Biochemist: The target is an archaeal LysR family transcriptional regulator, possibly just one domain of it: MKLKPKFKLWLEMDGKPIIGEGKADLLMEIYETGSLSAAARNLNISYRHAHEMVSELNERCGMEIIATEVGGASGGGTRLTKKGRKLVESYLAMKDGLENWLESQTI

The starting binder is a nanobody, numbered sequentially: QVQLVESGGGLVQAEGSLRLSCLVSGDVPRFARMGWYRQAPGKQREFVARIIGTLYEDYADSVRGRFTISKDNSKKTLYLQMGSLQPEDTAVYYCRLKQRTEYWGQGTQVTVSS

A model of the two together, with the target as the first chain:
């Protein structure tokens, strides 16, 4: 029997979970699509759930990680702020380090 | 998909410098994790440096302060500037790109003579 180790990673601030795989995936989809509804659809989650995830992120971080631009006839959008991009990059960097370590630990 | 081609390796004297390049063909996702790894004969491949997005870079302790990773998105090229090279830096250096799928280049030999 050959088992391959896996992990779950999330980052916390002041004892509160901030970002794990799900929120990181959502932020990346928001970046690529510019739309919270499109991001939710791509991840197979409800718009309400995606909206709750975004609201929780902004609240727990105490700053805008995701910003919404209100549009008129041409519509608005949703984007990552610079702090939001940094948060995703930090999460991915830690994930990459752990994955590399695990790859060196096979068997 | 994505192909990675390294270049810039060669023979160099100790304390010398080299700049490695990795040309990326295909689409590169904004949050792709890119980096350099190296493998000396008889040893496991080890992490050298990584860059994620535009705001994050990190280095192995053995190269920190001597090597600099960077990228030029317009040229789709990842760089490794290696300074103060020592014989212990002798290895095949590999470019890596990962998002969902992991891609490796074929490697470029760096040999540092005393």
């Amino acid at each position: 029997m050959k088992l391959k180790p896996k992990f779950k990673l999330w980052l916390e601030m002041d004892g509160k979970p901030i970002i794990g795989e799900g929120k990181a995936d959502l932020l990346m989809e928001i970046y690529e699509t510019g739309s919270l509804s499109a991001a939710a659809r791509n991840l197979n989650i409800s718009y309400r759930h995606a909206h709750e995830m975004v609201s929780e992120l902004n609240e727990r971080c105490g700053m805008e990680i995701i910003a919404t631009e209100v549009g008129g006839a041409s519509g608005g959008g949703t984007r990552l702020t610079k702090k939001g991009r940094k948060l995703v990059e930090s999460y991915l960097a830690m994930k990459d380090g752990l994955e590399n370590w695990l790859e060196s630990q096979t068997i | 998909q994505v192909q990675l081609v390294e270049s810039g390796g060669g023979l160099v004297q100790a304390e010398g410098s080299l700049r490695l390049s990795c040309l990326v063909s295909g689409d590169v996702p904004r949050f792709a994790r890119m980096g350099w790894y190296r493998q000396a004969p008889g040893k496991q491949r080890e992490f050298v440096a990584r860059i994620i997005g535009t705001l994050y870079e990190d280095y192995a302790d053995s190269v920190r302060g001597r090597f600099t990773i960077s990228k030029d998105n317009s040229k789709k090229t990842l760089y490794l500037q290696m300074g103060s090279l020592q014989p212990e830096d002798t290895a095949v250096y590999y470019c890596r790109l990962k998002q969902r799928t992991e891609y490796w280049g074929q490697g470029t030999q760096v040999t540092v003579s005393s």

Structural biologist: All structures and outcomes here come from computed predictions, not from measurements.

Biochemist: The first trial changes the binder's R to N at position 33, T to D at 54 and R to K at 100. What happens?

Structural biologist: Predicted affinity rises, and this becomes the running best. In CDR1, R33 formed salt bridges with target D96 and E99 but sat near the like-charged K95; neutral N33 simply hydrogen-bonds to D96. In CDR2, D54 keeps threonine's backbone hydrogen bond to target E89, adding a hydrogen bond to Y31 and a salt bridge with R85. Binder position 100 has no steady contact either way. Better charge matching may help, but no substitution is isolated.

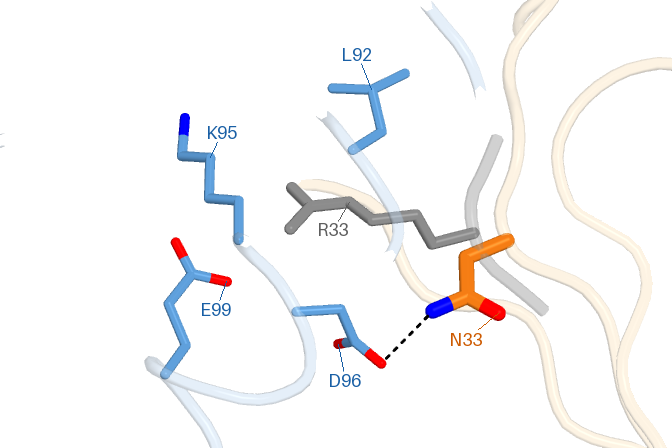
R to N at position 33 near target K95, D96 and E99, with the old side chain gray, the new one orange and target residues blue. These views use one predicted model apiece and draw its polar contacts as dashes; only those that persist from model to model count as bonds in the text.

Biochemist: What about D to N at position 58?

Structural biologist: The predicted effect is negative. Neither residue at this CDR2 position contacts the target steadily, though binder Y56 loses side-chain contact with target E89 and S90. Any influence is probably indirect.

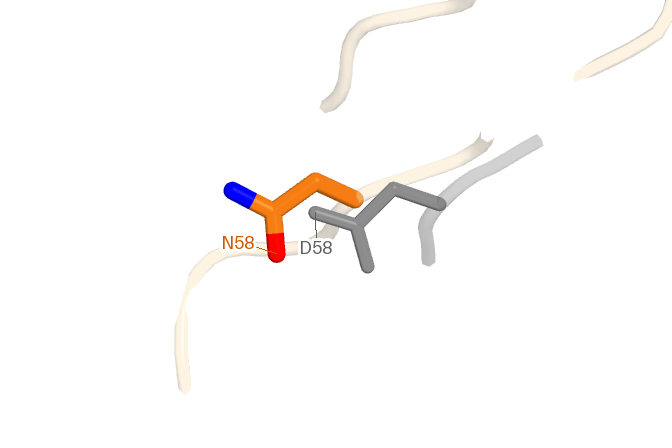
D to N at position 58, with no target residue close enough to show.

Biochemist: And V to I at position 28, with F to M at 31?

Structural biologist: Predicted affinity goes up, so both are carried forward. Position 28 in CDR1 makes no steady contact. Binder F31 lay against target M28, Y31, V88, E89 and L92; M31 occupies much the same patch, reaching R85 in place of L92. Binder R30 also gains hydrogen bonds involving the backbone, to target Y31 and E32. Flexible methionine may fit this largely hydrophobic patch better, although I28 could contribute.

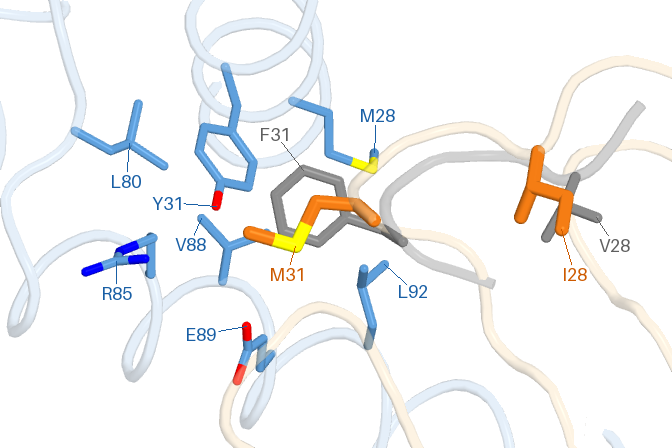
F to M at position 31 and V to I at 28, with target M28, Y31, R85, V88, E89 and L92.

Biochemist: Next come N to Y at position 33, Y to I at 56 and K to R at 98.

Structural biologist: The predicted effect is strongly negative, and the complex cannot be modelled reliably. Previously, binder N33 hydrogen-bonded to target D96, Y56 rested on E89 and A93, and K98 in CDR3 paired with E99. Without trustworthy new contacts, I can't say which change matters.

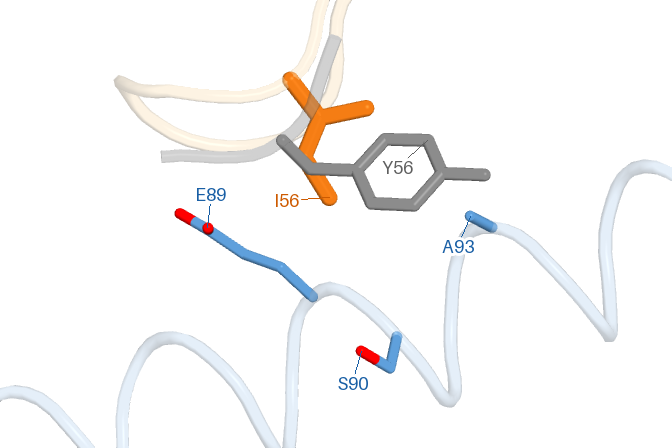
Y to I at position 56, beside target E89, S90 and A93.

Biochemist: How does M to I at position 31 fare?

Structural biologist: Predicted affinity falls. Isoleucine still meets target Y31 and V88 but loses methionine's contacts with M28, R85 and E89. Hydrophobicity alone seems insufficient: a shorter, branched side chain covers less of the patch.

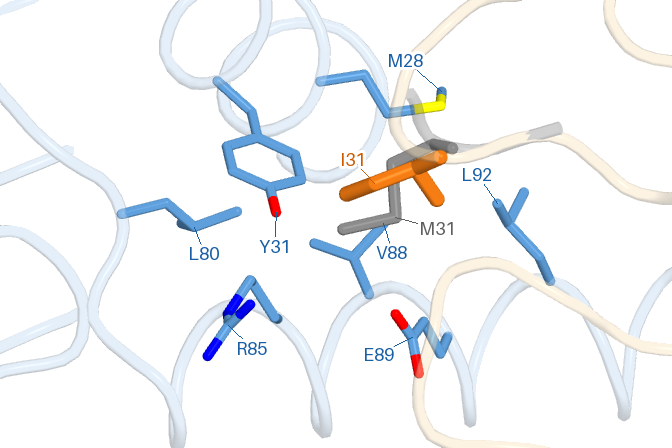
M to I at position 31, among target M28, Y31, R85, V88 and E89.

Biochemist: And L to K at position 55?

Structural biologist: That has a negative predicted effect. Leucine in CDR2 lay against target K82, K86 and E89, with a backbone hydrogen bond to E89. Lysine only grazes E89, and binder Y56 loses its own backbone bond to that residue. A positive charge may be unwelcome near the target's lysines.

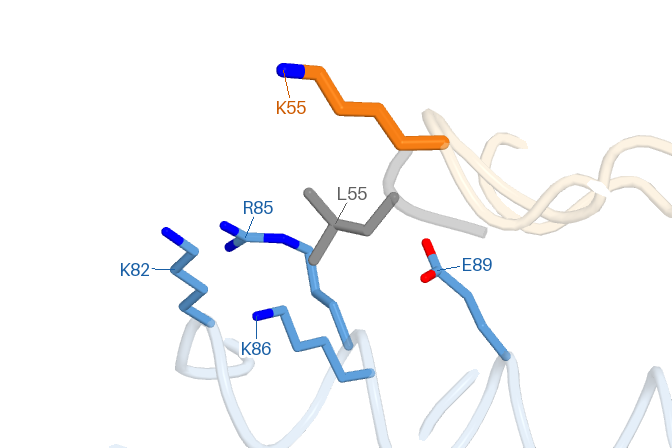
L to K at position 55, near target K82, R85, K86 and E89.

Biochemist: What does Y to M at position 56 do?

Structural biologist: Predicted affinity falls sharply. Methionine keeps tyrosine's contacts with target E89 and A93 and adds S90, so local contacts don't explain the drop. Elsewhere, binder R30 loses a hydrogen bond to target Y31, and binder M31 leaves R85. The rigid ring may help hold the nanobody's orientation.

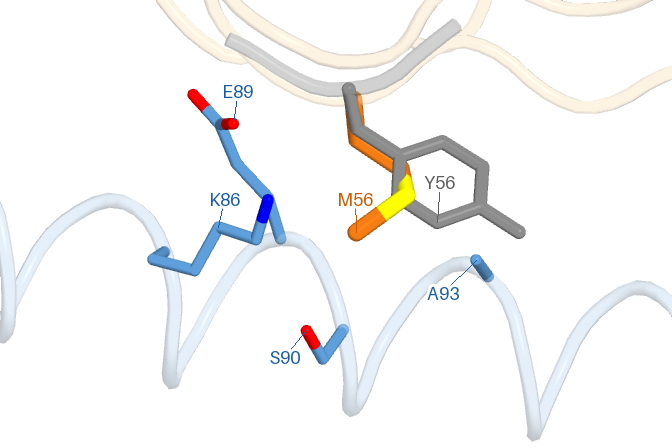
Y to M at position 56, beside target K86, E89, S90 and A93.

Biochemist: Then G to L at position 53?

Structural biologist: The predicted effect is large and negative. This CDR2 glycine only brushed target E89, whereas leucine reaches M28, Y31, V88 and E89, the patch that binder M31 already uses. M31 loses target M28, and binder R30 loses its hydrogen bonds to target Y31. The added bulk seems to crowd CDR1.

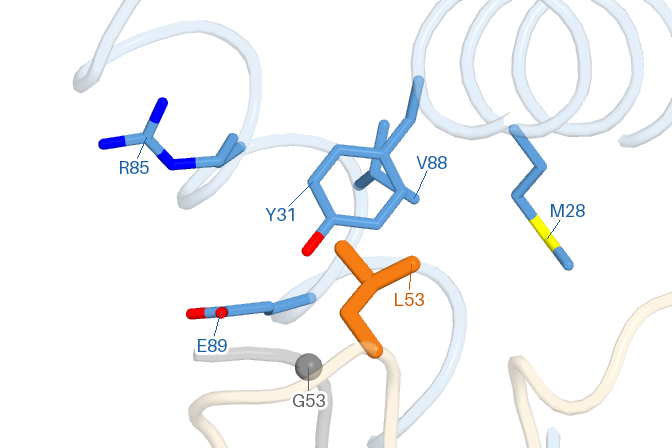
G to L at position 53, facing target M28, Y31, V88 and E89.

Biochemist: Suppose we take N to S at position 33 and G to T at 53.

Structural biologist: Modelled affinity falls steeply. Serine preserves the hydrogen bond to target D96, and threonine gains one to E89, but binder M31 loses target M28 and E89. Given the leucine result, I suspect crowding at 53, though serine may share responsibility.

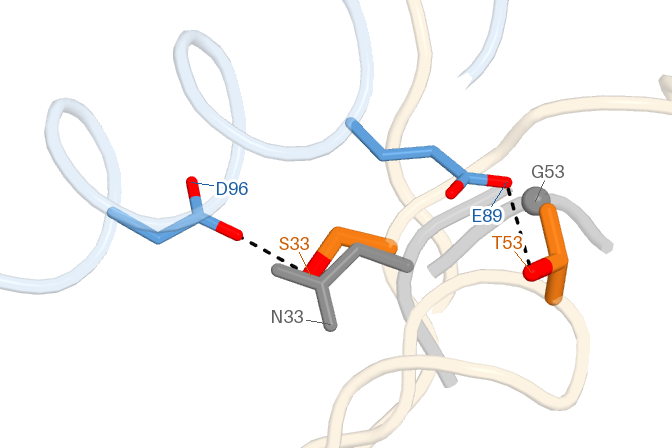
G to T at position 53 and N to S at 33, with target E89 and D96.

Biochemist: What about L to P at position 55?

Structural biologist: Predicted affinity declines. Proline gives up leucine's contacts with target K82 and K86 and scarcely meets E89. The backbone hydrogen bonds from binder positions 55 and 56 to E89 disappear. Proline lacks an amide hydrogen and restricts the backbone, which may not suit this loop.

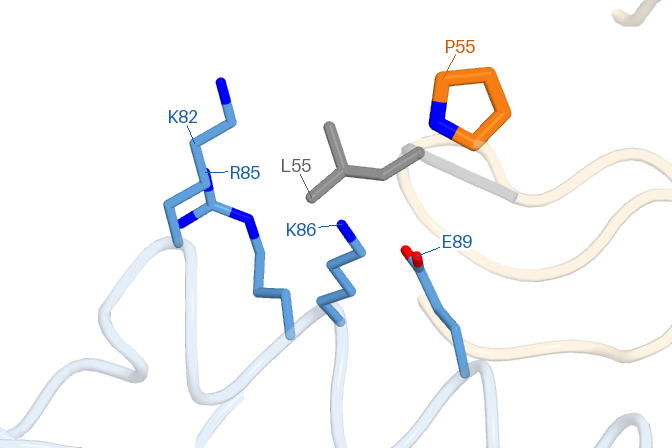
L to P at position 55, near target K82, R85, K86 and E89.

Biochemist: And L to G at position 55?

Structural biologist: The predicted effect is positive, and glycine joins the running best. It too sheds leucine's contacts and those backbone bonds, so such losses alone cannot explain the lysine and proline results. Meanwhile, the binder's framework Y37 settles against target N100. Perhaps glycine lets the loop relax without adding charge or rigidity, but the contacts don't settle it.

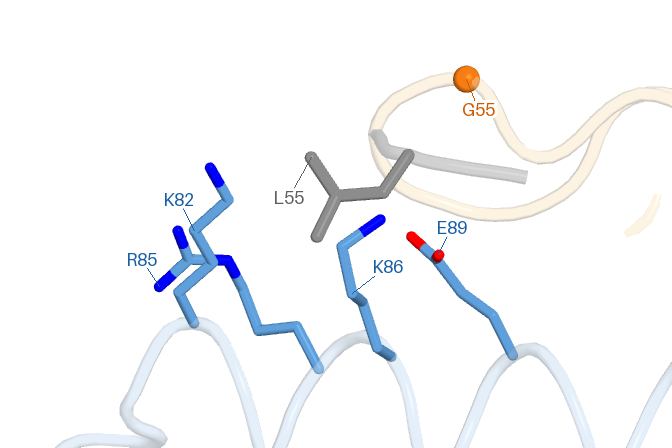
L to G at position 55, near target K82, R85, K86 and E89.

Biochemist: Now M to L at position 34, D to N at 58 and T to G at 101?

Structural biologist: Predicted affinity is essentially unchanged, so the running best stays. Binder positions 34 in CDR1 and 101 in CDR3 have no steady contact before or after. N58 just skims target A93, and binder Y56 picks up S90. These peripheral changes may matter little here, or offset one another.

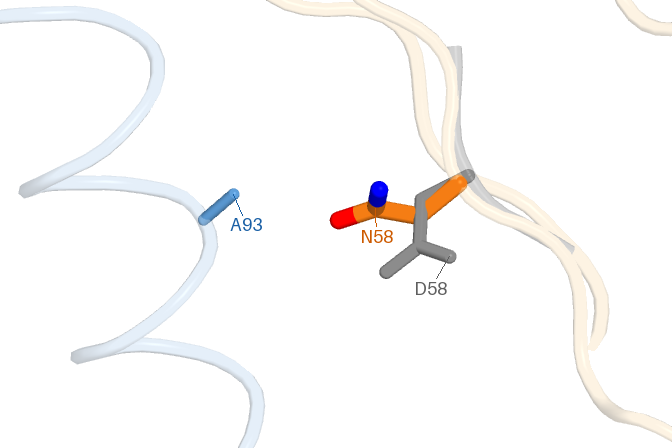
D to N at position 58, near target A93.

Biochemist: How about P to S at position 29, with D to N at 58?

Structural biologist: There is a large fall in predicted affinity. At 29 in CDR1, both proline and serine only lightly touch target E32, and N58 again skims A93. Yet binder M31 loses target R85 and E89. Proline may brace the loop that presents M31, although N58 was also unfavorable alone in an earlier background.

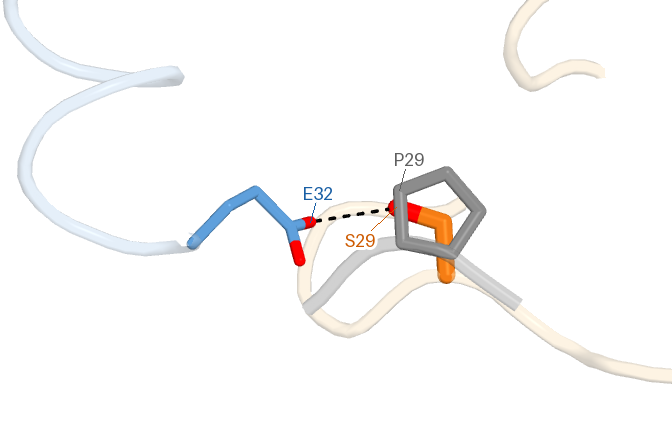
P to S at position 29, near target E32.

Biochemist: What follows from R to S at position 30, I to L at 52 and D to T at 54?

Structural biologist: Predicted affinity plunges, and no dependable binding arrangement emerges. Binder R30 had engaged target Y31 and E32, I52 in CDR2 had nestled against E89, L92 and A93, and D54 had bonded to Y31 and R85. Disturbing these together may remove too much support, but their shares are unknown.

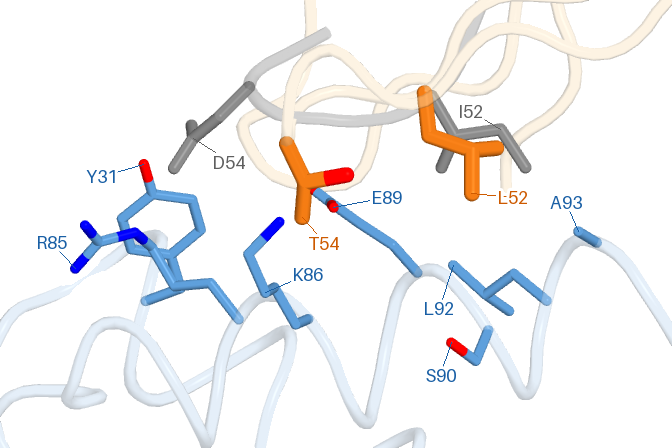
D to T at position 54 and I to L at 52, overlaid on the earlier design's pose, with target Y31, R85, E89, L92 and A93.

Biochemist: And P to H at position 29, R to V at 30 and I to Y at 52?

Structural biologist: The predicted effect is heavily negative, and the nanobody's placement is uncertain. Valine lacks arginine's reach and polar tip for target Y31 and E32, tyrosine may be too bulky against L92 and A93, and histidine removes proline's constraint. Each explanation is only a possibility.

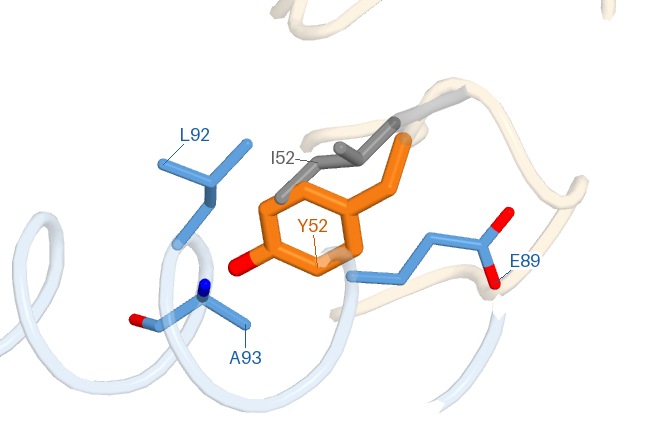
I to Y at position 52, overlaid on the earlier design's pose, with target E89, L92 and A93.

Biochemist: What about P to S at position 29, with T to G at 101?

Structural biologist: Predicted affinity drops markedly. Neither position's own contacts change much, but binder R30 loses its hydrogen bonds to target Y31's backbone and to E32, and binder M31 loses target M28. Both serine-29 variants fare poorly, while their partner substitutions appeared in the neutral trial. That points toward proline shaping CDR1, without isolating it.

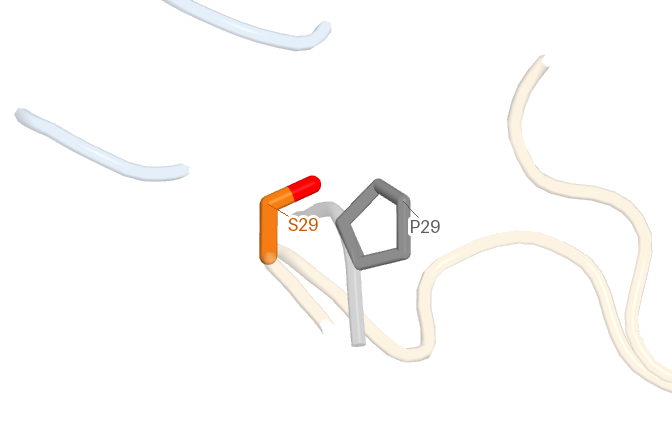
P to S at position 29, with the old binder overlaid on the new pose and no target residue close enough to show.

Biochemist: Which design is best overall?

Structural biologist: The one carrying I28, M31, N33, D54, G55 and K100, with predicted affinity far above the start and a confidently modelled interface: QVQLVESGGGLVQAEGSLRLSCLVSGDIPRMANMGWYRQAPGKQREFVARIIGDGYEDYADSVRGRFTISKDNSKKTLYLQMGSLQPEDTAVYYCRLKQKTEYWGQGTQVTVSS

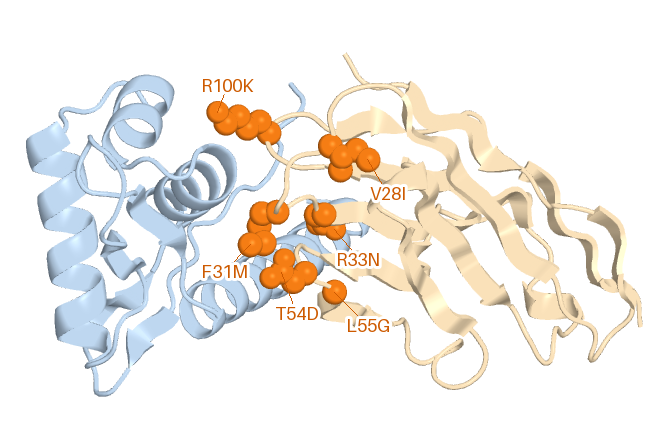
The final complex, with the target pale blue, the binder pale orange and side chains that differ from the start as orange spheres.

Biochemist: So what does this target want from a binder?

Structural biologist: The predictions favor hydrophobic contact with its helices, surrounded by matched polar groups. Binder position 31 suits a long, flexible methionine, covering target M28, Y31, V88 and L92 in the final model. Binder I52 and an aromatic Y56 cover the region around target E89 and A93. At the edge, binder R30 engages target Y31 and E32, while acidic D54 pairs with target R85.

Further along, target D96 takes a hydrogen bond from binder N33 and salt bridges from binder R50 and R96. Binder K98 pairs with target E99, and binder Y37 hydrogen-bonds to target N100.

Loop shape appears to matter too: the predictions favor glycine at binder positions 53 and 55, and probably proline at 29. They disfavor bulk at 53, lysine or proline at 55, isoleucine at 31 and methionine at 56, even when a substitution adds contacts of its own.